Binding the strand edge of immunodominant antigen B

A histidine on an accessible strand marks the site on immunodominant antigen B, a protein from the Terrabacteria group, where a 63-residue minibinder is modelled to sit. All structures and outcomes here are computed, not measured, and each ranking reflects how a prediction rates that variant's interface.

Target sequence: MALRIFHINEAHAATQPYYNYHGYTSSQSDFILDKNFINAIKNDNFTINGYKITENSKGNDNDTIEKFDQQFYLPSKGKADGVWFQLKPGVVSKAELVKTYGKPLNKPSGTAHGNEYLYQFNEKQLRFLENNGYITEVGIHNGKS

Starting binder: MSLSFEEQKRRVEEVIEEFLRKNPEVKSVIVVVIPGGIISQIPPGVPEELVKEVNKELDAILQ

Computed backbone of the complex, before any changes:
Amino acid sequence: MALRIFHINEAHAATQPYYNYHGYTSSQSDFILDKNFINAIKNDNFTINGYKITENSKGNDNDTIEKFDQQFYLPSKGKADGVWFQLKPGVVSKAELVKTYGKPLNKPSGTAHGNEYLYQFNEKQLRFLENNGYITEVGIHNGKS
Amino acid sequence: MSLSFEEQKRRVEEVIEEFLRKNPEVKSVIVVVIPGGIISQIPPGVPEELVKEVNKELDAILQ
């Protein structure tokens, strides 16, 4: 992991950056614990592989595409109503998730693909699937419940 | 033929250096390069059109 960080003392610009993910997610996990990722979701400054997850009235109700290793719902012109993807198992524990995100909105219970932890940040819904004590899948969807 | 991690890092550095050179008002960018992935964090004061342009260049590295 190599990083070139260009630090300039710019207090306002450093508080709400865009967070743009490029590439594959299934070999990664710990970025979901990054406060910058979470803040970008909360402030609608997040993209993944060129898609902003936001209300998308131009998409068809049943349209999905796969790009890299993610599934995008109702994709149109750089926007998607939701995204679903796998993470590297065995990295982020359910305890770390709850420590970072707090108590989920639901009582985590089994689905066909794992125990679901549901969170809501403004108009964004995050769903994490847990298997064997670790987070294995993430869904990010636009919409209030 | 997939890019080596070192070549991926080099191409990311080139994109970011050119972006900062072209846009001197941009004070900082944070980029994390991982195998098969790139995470970029661009200050919120940067116009969305510039953000889309640099992100398109970063996406191209991985395609």

That histidine is target H22. The binder lays its second strand alongside it, with binder I38, S40 and I42 forming backbone hydrogen bonds to target H22, N20 and Y18, respectively. The binder's second helix covers the same stretch through V51, N55, L58 and L62. Each trial makes one or more mutations in the reference, the best binder so far, which at first is the starting design.

1. What does I39L do in the second strand? It ranks lower than the reference. Binder I39 rests against target Y19 and Y21, whereas leucine keeps only Y19. The two side chains are the same size, so shape probably matters: isoleucine branches next to the backbone, which suits a strand and may help it span both rings.

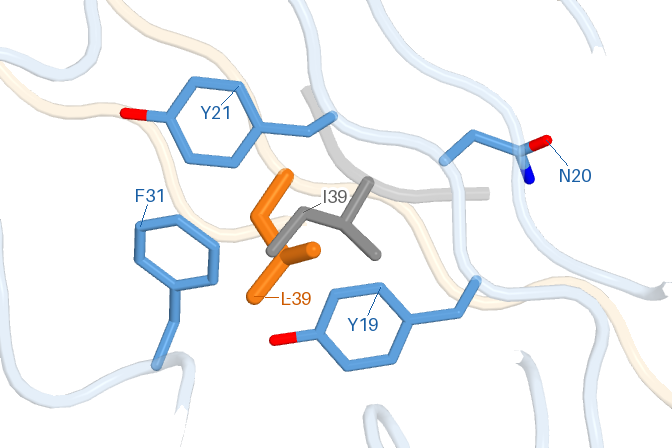
I39L beside target Y19, N20, Y21 and F31, with the old side chain gray, the new one orange and the target's residues blue. Here and below, any dashes link polar atoms that lie close in one sampled model; the text follows the consensus of the predictions, so the two can differ.

2. How does the loop mutation S28E fare? The variant scores below the reference. Serine has no consistent partner, and the longer glutamate reaches target N9. That contact brings no salt bridge, so it may not repay the cost of drawing a charged group partly out of water.

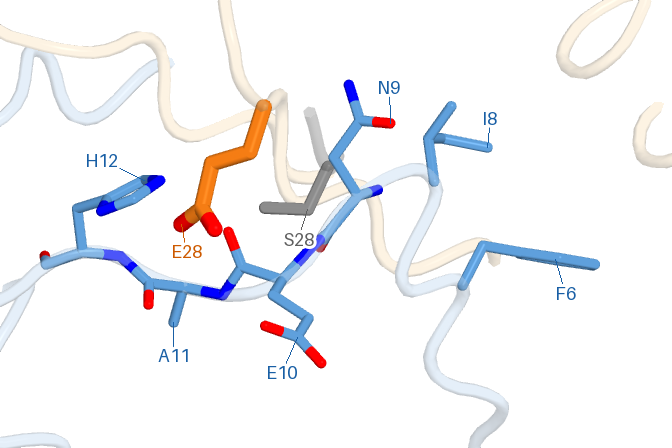
S28E with target I8, N9 and E10 among its neighbours.

3. What happens when L20R, P35I, G36I and I42L come together? The design ranks far lower and cannot be placed reliably on the target. In the reference, binder G36 and I42 make backbone bonds to target Y24 and Y18, binder P35 grazes target Q28, and L20 in the first helix has no steady contact. Replacing both proline and glycine may distort the turn into the pairing strand, though no single mutation can be blamed.

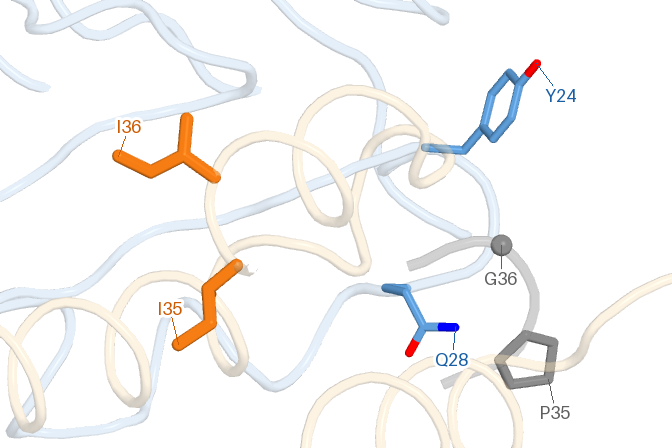
G36I and P35I near target Y24 and Q28, with the variant laid onto the reference pose.

4. Where does the set K27N, G37M, Q41A and N55L land? It ranks about level with the reference, which is kept. The binder adopts a different pose, with its N27 bonding to the backbone of target Y24 and its M37 lying against target H7 and I8. Binder A41 trades target Y19 and N36 for a backbone hydrogen bond to Q28, and binder L55 loses asparagine's bonds to target N20 and H22. The new contacts seem to offset the lost ones.

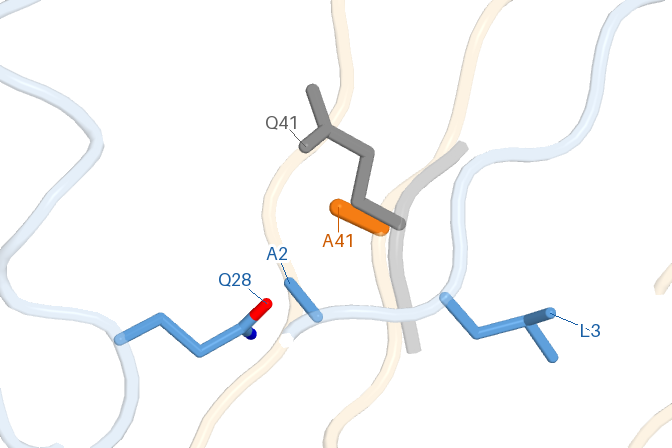
Q41A near target A2, L3 and Q28, with the old binder laid onto the new pose.

5. What comes of V51L in the second helix? It scores below the reference. Both valine and leucine contact target Y18, but in the variant binder I42 stops packing against that ring. The extra carbon probably disturbs a snug arrangement in which helix and strand share the tyrosine.

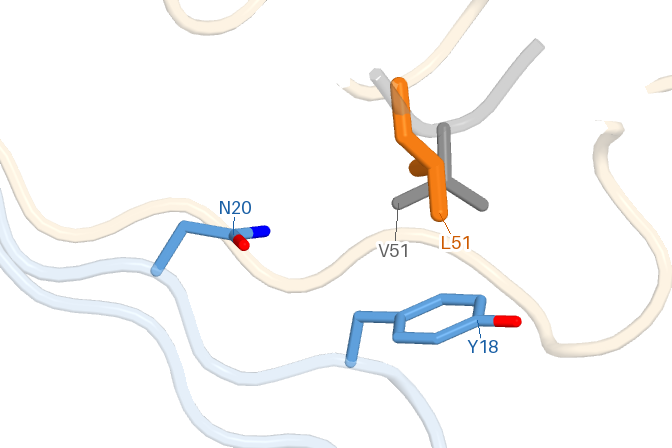
V51L next to target Y18 and N20.

6. How does the turn between the strands take P35Q? The ranking is essentially unchanged, and the mutation is not kept. Proline's faint contact with target Q28 disappears, while binder M1 settles against target Y24. This proline appears to contribute little that glutamine cannot match.

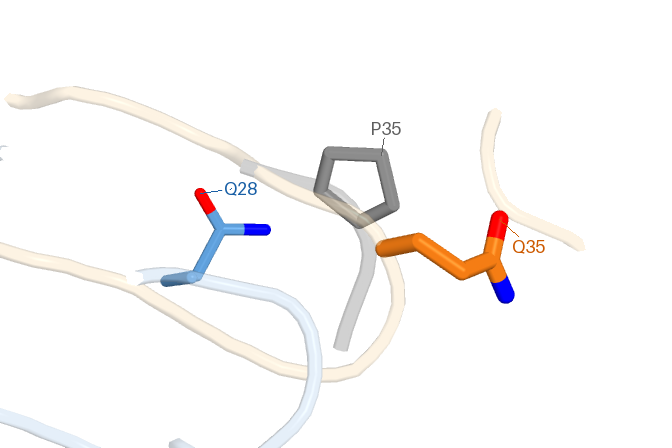
P35Q shown with target Q28.

7. What is the combined effect of I16K, I38V, I42A and L58G? The variant scores far below the reference, with no dependable pose. Binder I38 and L58 normally cover target H22, and binder I42 covers target Y18, so shrinking them removes nonpolar surface from the middle of the site. Glycine may also loosen the second helix, and lysine in place of I16, which has no steady target partner, may upset the fold. These effects cannot be separated here.

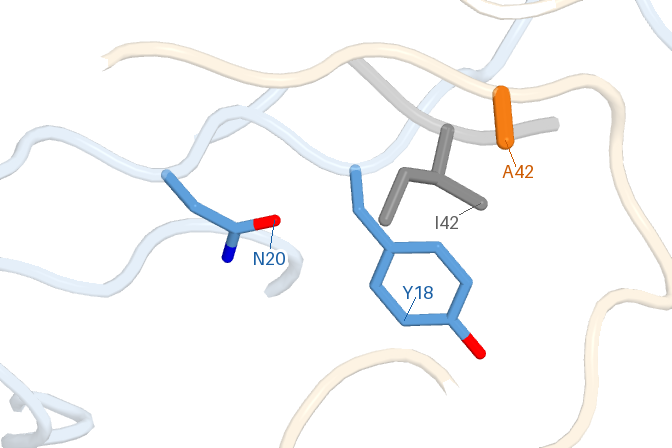
I42A beside target Y18 and N20, with the variant superimposed on the reference pose.

8. And V46L, in the loop before the second helix? This one ranks lower. Either side chain only brushes target Y18. Elsewhere, binder K9 gains contact with target L3, and binder S28 and I30 with target I8, so the contacts do not explain the drop.

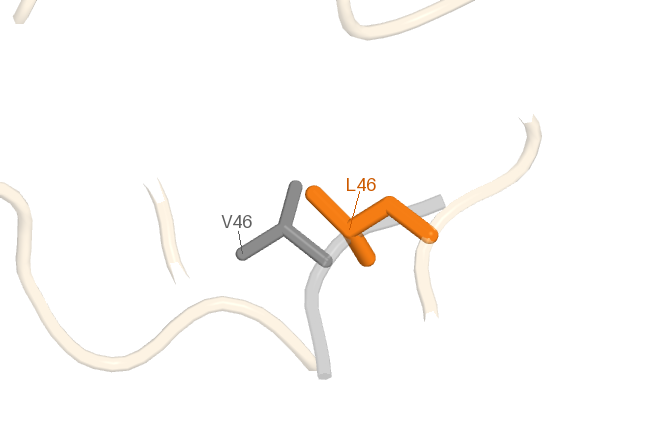
V46L, with no target residue close enough to be drawn.

9. How do L20I, G36N, V46K and E48D perform as a group? They rank far lower, and the prediction finds no convincing placement. In the reference, binder G36 bonds to the backbone of target Y24, binder V46 and E48 lie at the fringe of target Y18, and binder L20 has no regular partner. Trial 3 also replaces G36 and ends similarly, which suggests that the turn needs glycine's small size or flexibility, but neither trial isolates it.

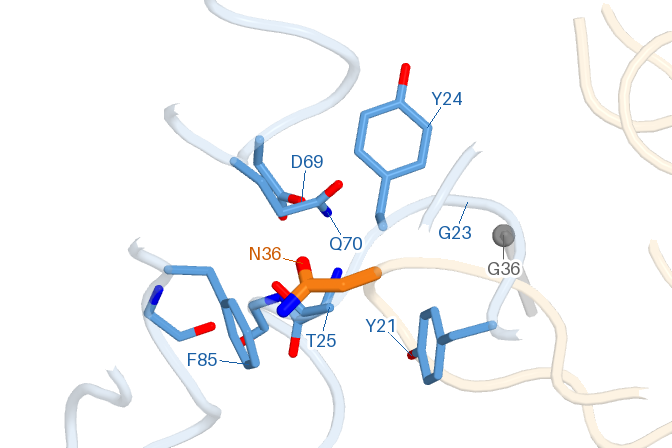
G36N among target Y21, G23, Y24 and T25, with the variant laid onto the reference pose.

10. What follows from P43V, just past the second strand? The design scores far below the reference. Valine, like proline, only skims target P17 and Y18, yet neighbouring binder I42 loses its packing against Y18. Proline's rigid ring probably helps indirectly, by holding the end of the strand in shape.

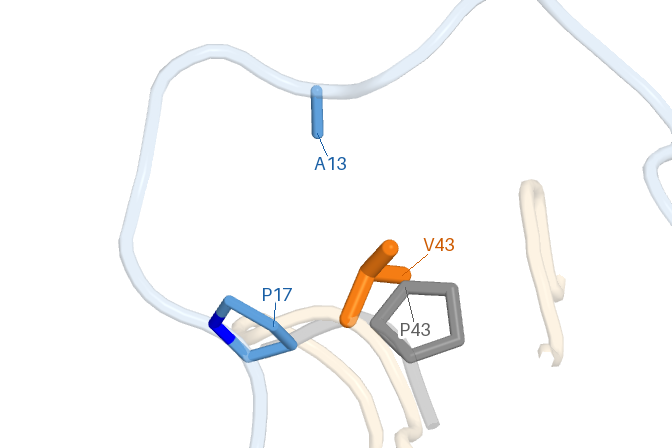
P43V close to target A13 and P17.

11. How does E48K, early in the second helix, compare? It ranks far lower. Glutamate lightly touches target Y18 and K52, and lysine retains only the slight contact with Y18. A plausible cause is the charge reversal, which replaces a possible attraction to target K52 with repulsion.

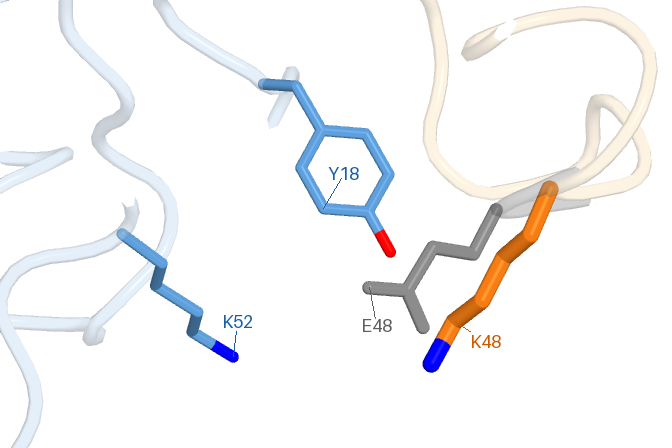
E48K alongside target Y18 and K52.

12. What do S28I, I30F, I39Y and D59S do together? The result falls far below the reference, and its pose is uncertain. Binder I39 ordinarily fits against target Y19 and Y21, while binder I30 grazes target L3 and I5, so aromatic rings at both positions may crowd the interface. Binder S28 and D59 make little or no contact beforehand, but their mutations could contribute too.

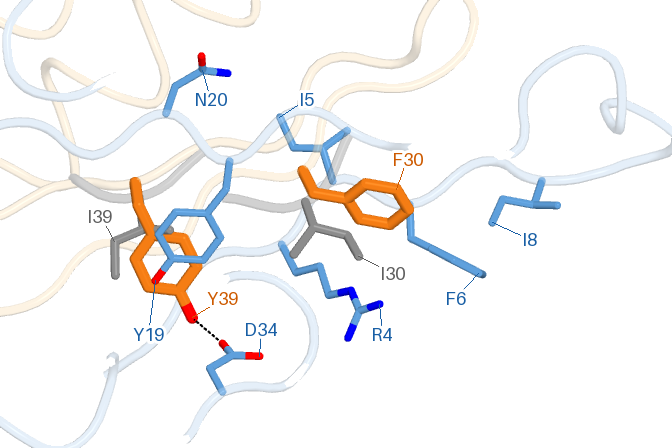
I39Y and I30F with target residues including I5, F6, Y19 and N20.

13. Where do L20V, V51M, L58V and D59N leave the design? It ranks lower than the reference. The binder shifts to another pose, in which position 51 leaves target Y18 for L3 and position 58 no longer covers target H22. Binder V20 and N59 merely brush target H22 and N9, respectively. The new arrangement apparently fails to make up for the helix's lost packing.

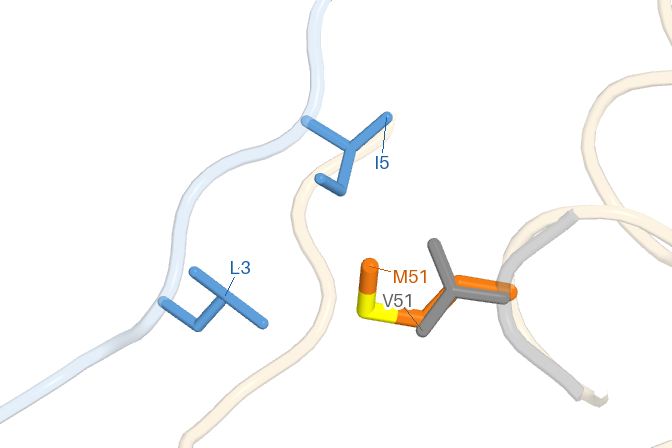
V51M near target L3 and I5, with the old binder superimposed on the new pose.

14. What about I30K, V33I, I34L and P44E? The variant scores on a par with the reference and is not carried forward. It docks differently, with I33 of its first strand now pairing with target Y18. Binder K30 forms a salt bridge to target D30 and lies against target Y19, Y21 and F31. Binder position 34 moves from target Q28 to P17 and N36, and position 44 from target Q16 and P17 to M1. The same target edge thus seems able to accept another strand, with no predicted gain.

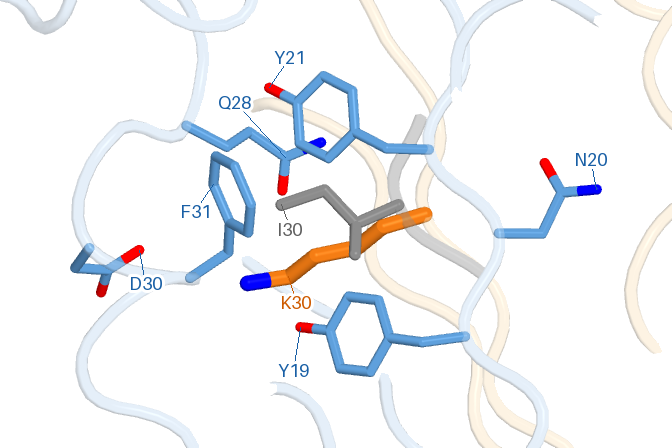
I30K among target Y19, Y21, D30 and F31, with the old binder laid onto the new pose.

15. How does P43L turn out? It scores below the reference, though less severely than P43V. The light contacts with target P17 and Y18 persist, and binder M1 picks up target Y24. Since both replacements lose ground while touching the same residues, proline's backbone constraint is the likelier source of its value.

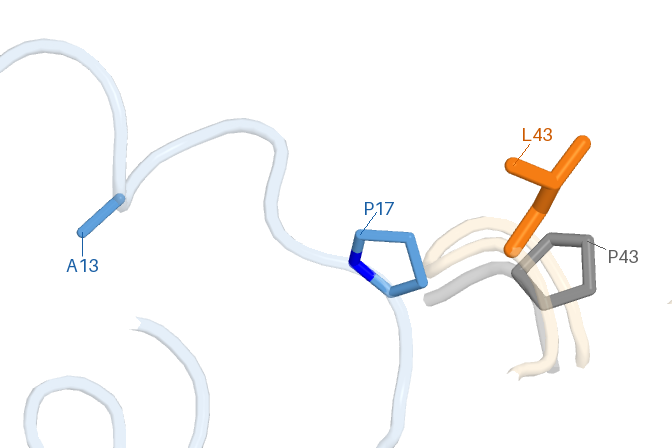
P43L shown with target A13 and P17.

16. What does E48Y do in the second helix? It ranks higher and becomes the new reference. Where glutamate hardly reaches the target, tyrosine packs against target Y18, T47 and K52. Binder S40 adds a backbone hydrogen bond to target N20 and binder D59 meets target N49, although binder N55 loses its bond to target H22. A broad, uncharged ring can lie against both an aromatic neighbour and a lysine's carbon chain, which may explain why tyrosine outranks both charged residues here.

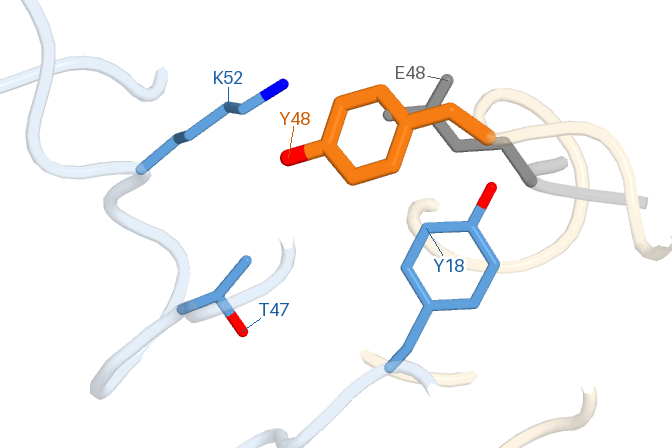
E48Y beside target Y18, T47 and K52.

17. With Y48 in place, what is the effect of Q41F, I42L, V46M and N55S? The design scores far below the new reference. Binder L42 and M46 preserve the backbone bonds to target Y18, but F41 cannot make glutamine's hydrogen bond to target N36. The short S55 loses the bonds to target N20 and T47 and scarcely reaches H22. These polar losses are a likely cause, and new contacts from binder I34 and P35 to target Y21 and Q28 do not compensate.

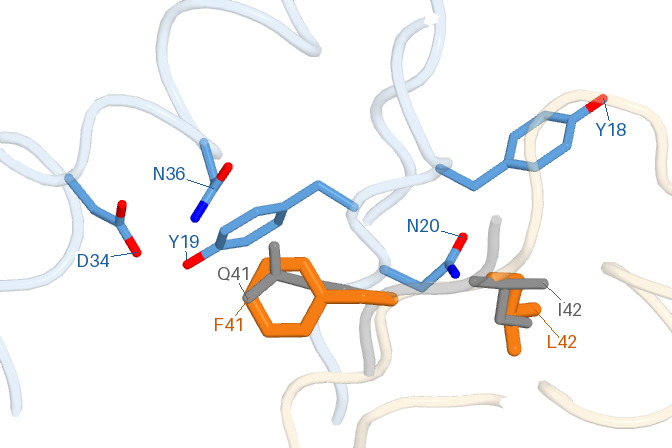
Q41F and I42L with target Y18, Y19, N20 and N36.

18. How does the combination F5M, V31M, Y48F and D59E fare? It ranks far lower. In an altered pose, binder M31 takes up target Y18 and N20, while F48 holds none of tyrosine's contacts. Binder position 5 lets go of target A2, and position 59 moves from target H22 and N49 to H7. With so much rearranged, the drop cannot be pinned on the missing hydroxyl at position 48.

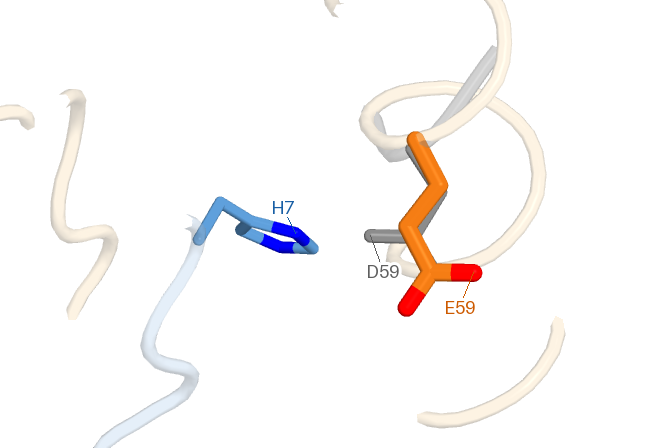
D59E near target H7, with the old binder superimposed on the new pose.

19. What results from F5L, E13I, V32W and D59I? The variant scores above the reference and replaces it. Binder I59 gives up aspartate's hydrogen bond to target H22 but packs against H22, N49 and F68, and binder Q63 also reaches F68. On the first strand, W32 covers target A2 and R4 in place of valine's contact with L3, which I13 of the first helix now takes. Binder L5 loses target A2 and only grazes M1. Broader nonpolar coverage probably accounts for the gain, though the credit belongs to the whole set.

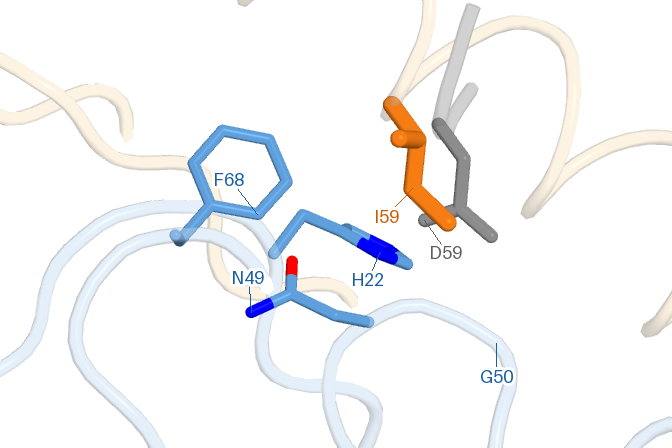
D59I among target H22, N49, G50 and F68.

The best design is that of trial 19, which carries E48Y together with F5L, E13I, V32W and D59I. It ranks far higher than the start, and its interface is predicted with confidence.

Final binder: MSLSLEEQKRRVIEVIEEFLRKNPEVKSVIVWVIPGGIISQIPPGVPYELVKEVNKELIAILQ

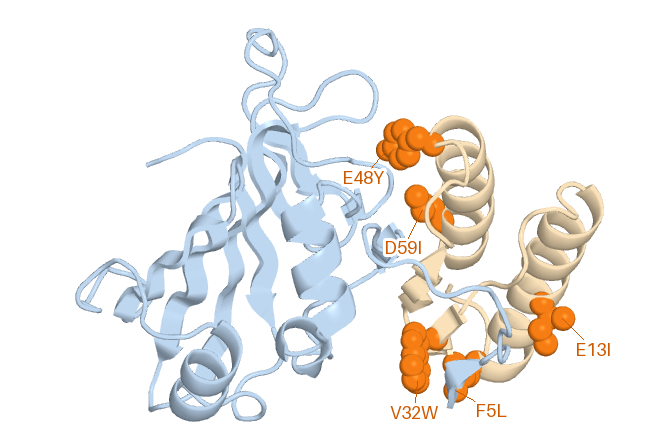
The whole final complex, with the target pale blue, the binder pale orange and the side chains that differ from the start as orange spheres.

The predictions favor a binder that pairs a strand with the target edge from Y18 to Y24 and covers the side chains around it. Binder G36, I38, S40 and I42 supply the backbone pairing. Isoleucine at 39 fits target Y19 and Y21, while binder I42 and a compact valine at 51 share target Y18. In this pose, binder Q41 and N55 provide amide side chains that hydrogen bond to target N36 and to N20 and T47, respectively.

Around that core, predicted binding benefits from tyrosine at binder position 48, against target Y18, T47 and K52, the only gain traced to a single mutation. The best design also sets aliphatic L58, I59 and L62 over the patch formed by target H22 and F68, and I13 and W32 against the target's first few residues.

The predictions disfavor lysine at binder position 48, glutamate at 28, leucine at 39, 46 or 51, and the loss of P43. Replacing binder G36, or trimming the side chains that cover target Y18 and H22, also looks risky, although that evidence comes only from combined mutations.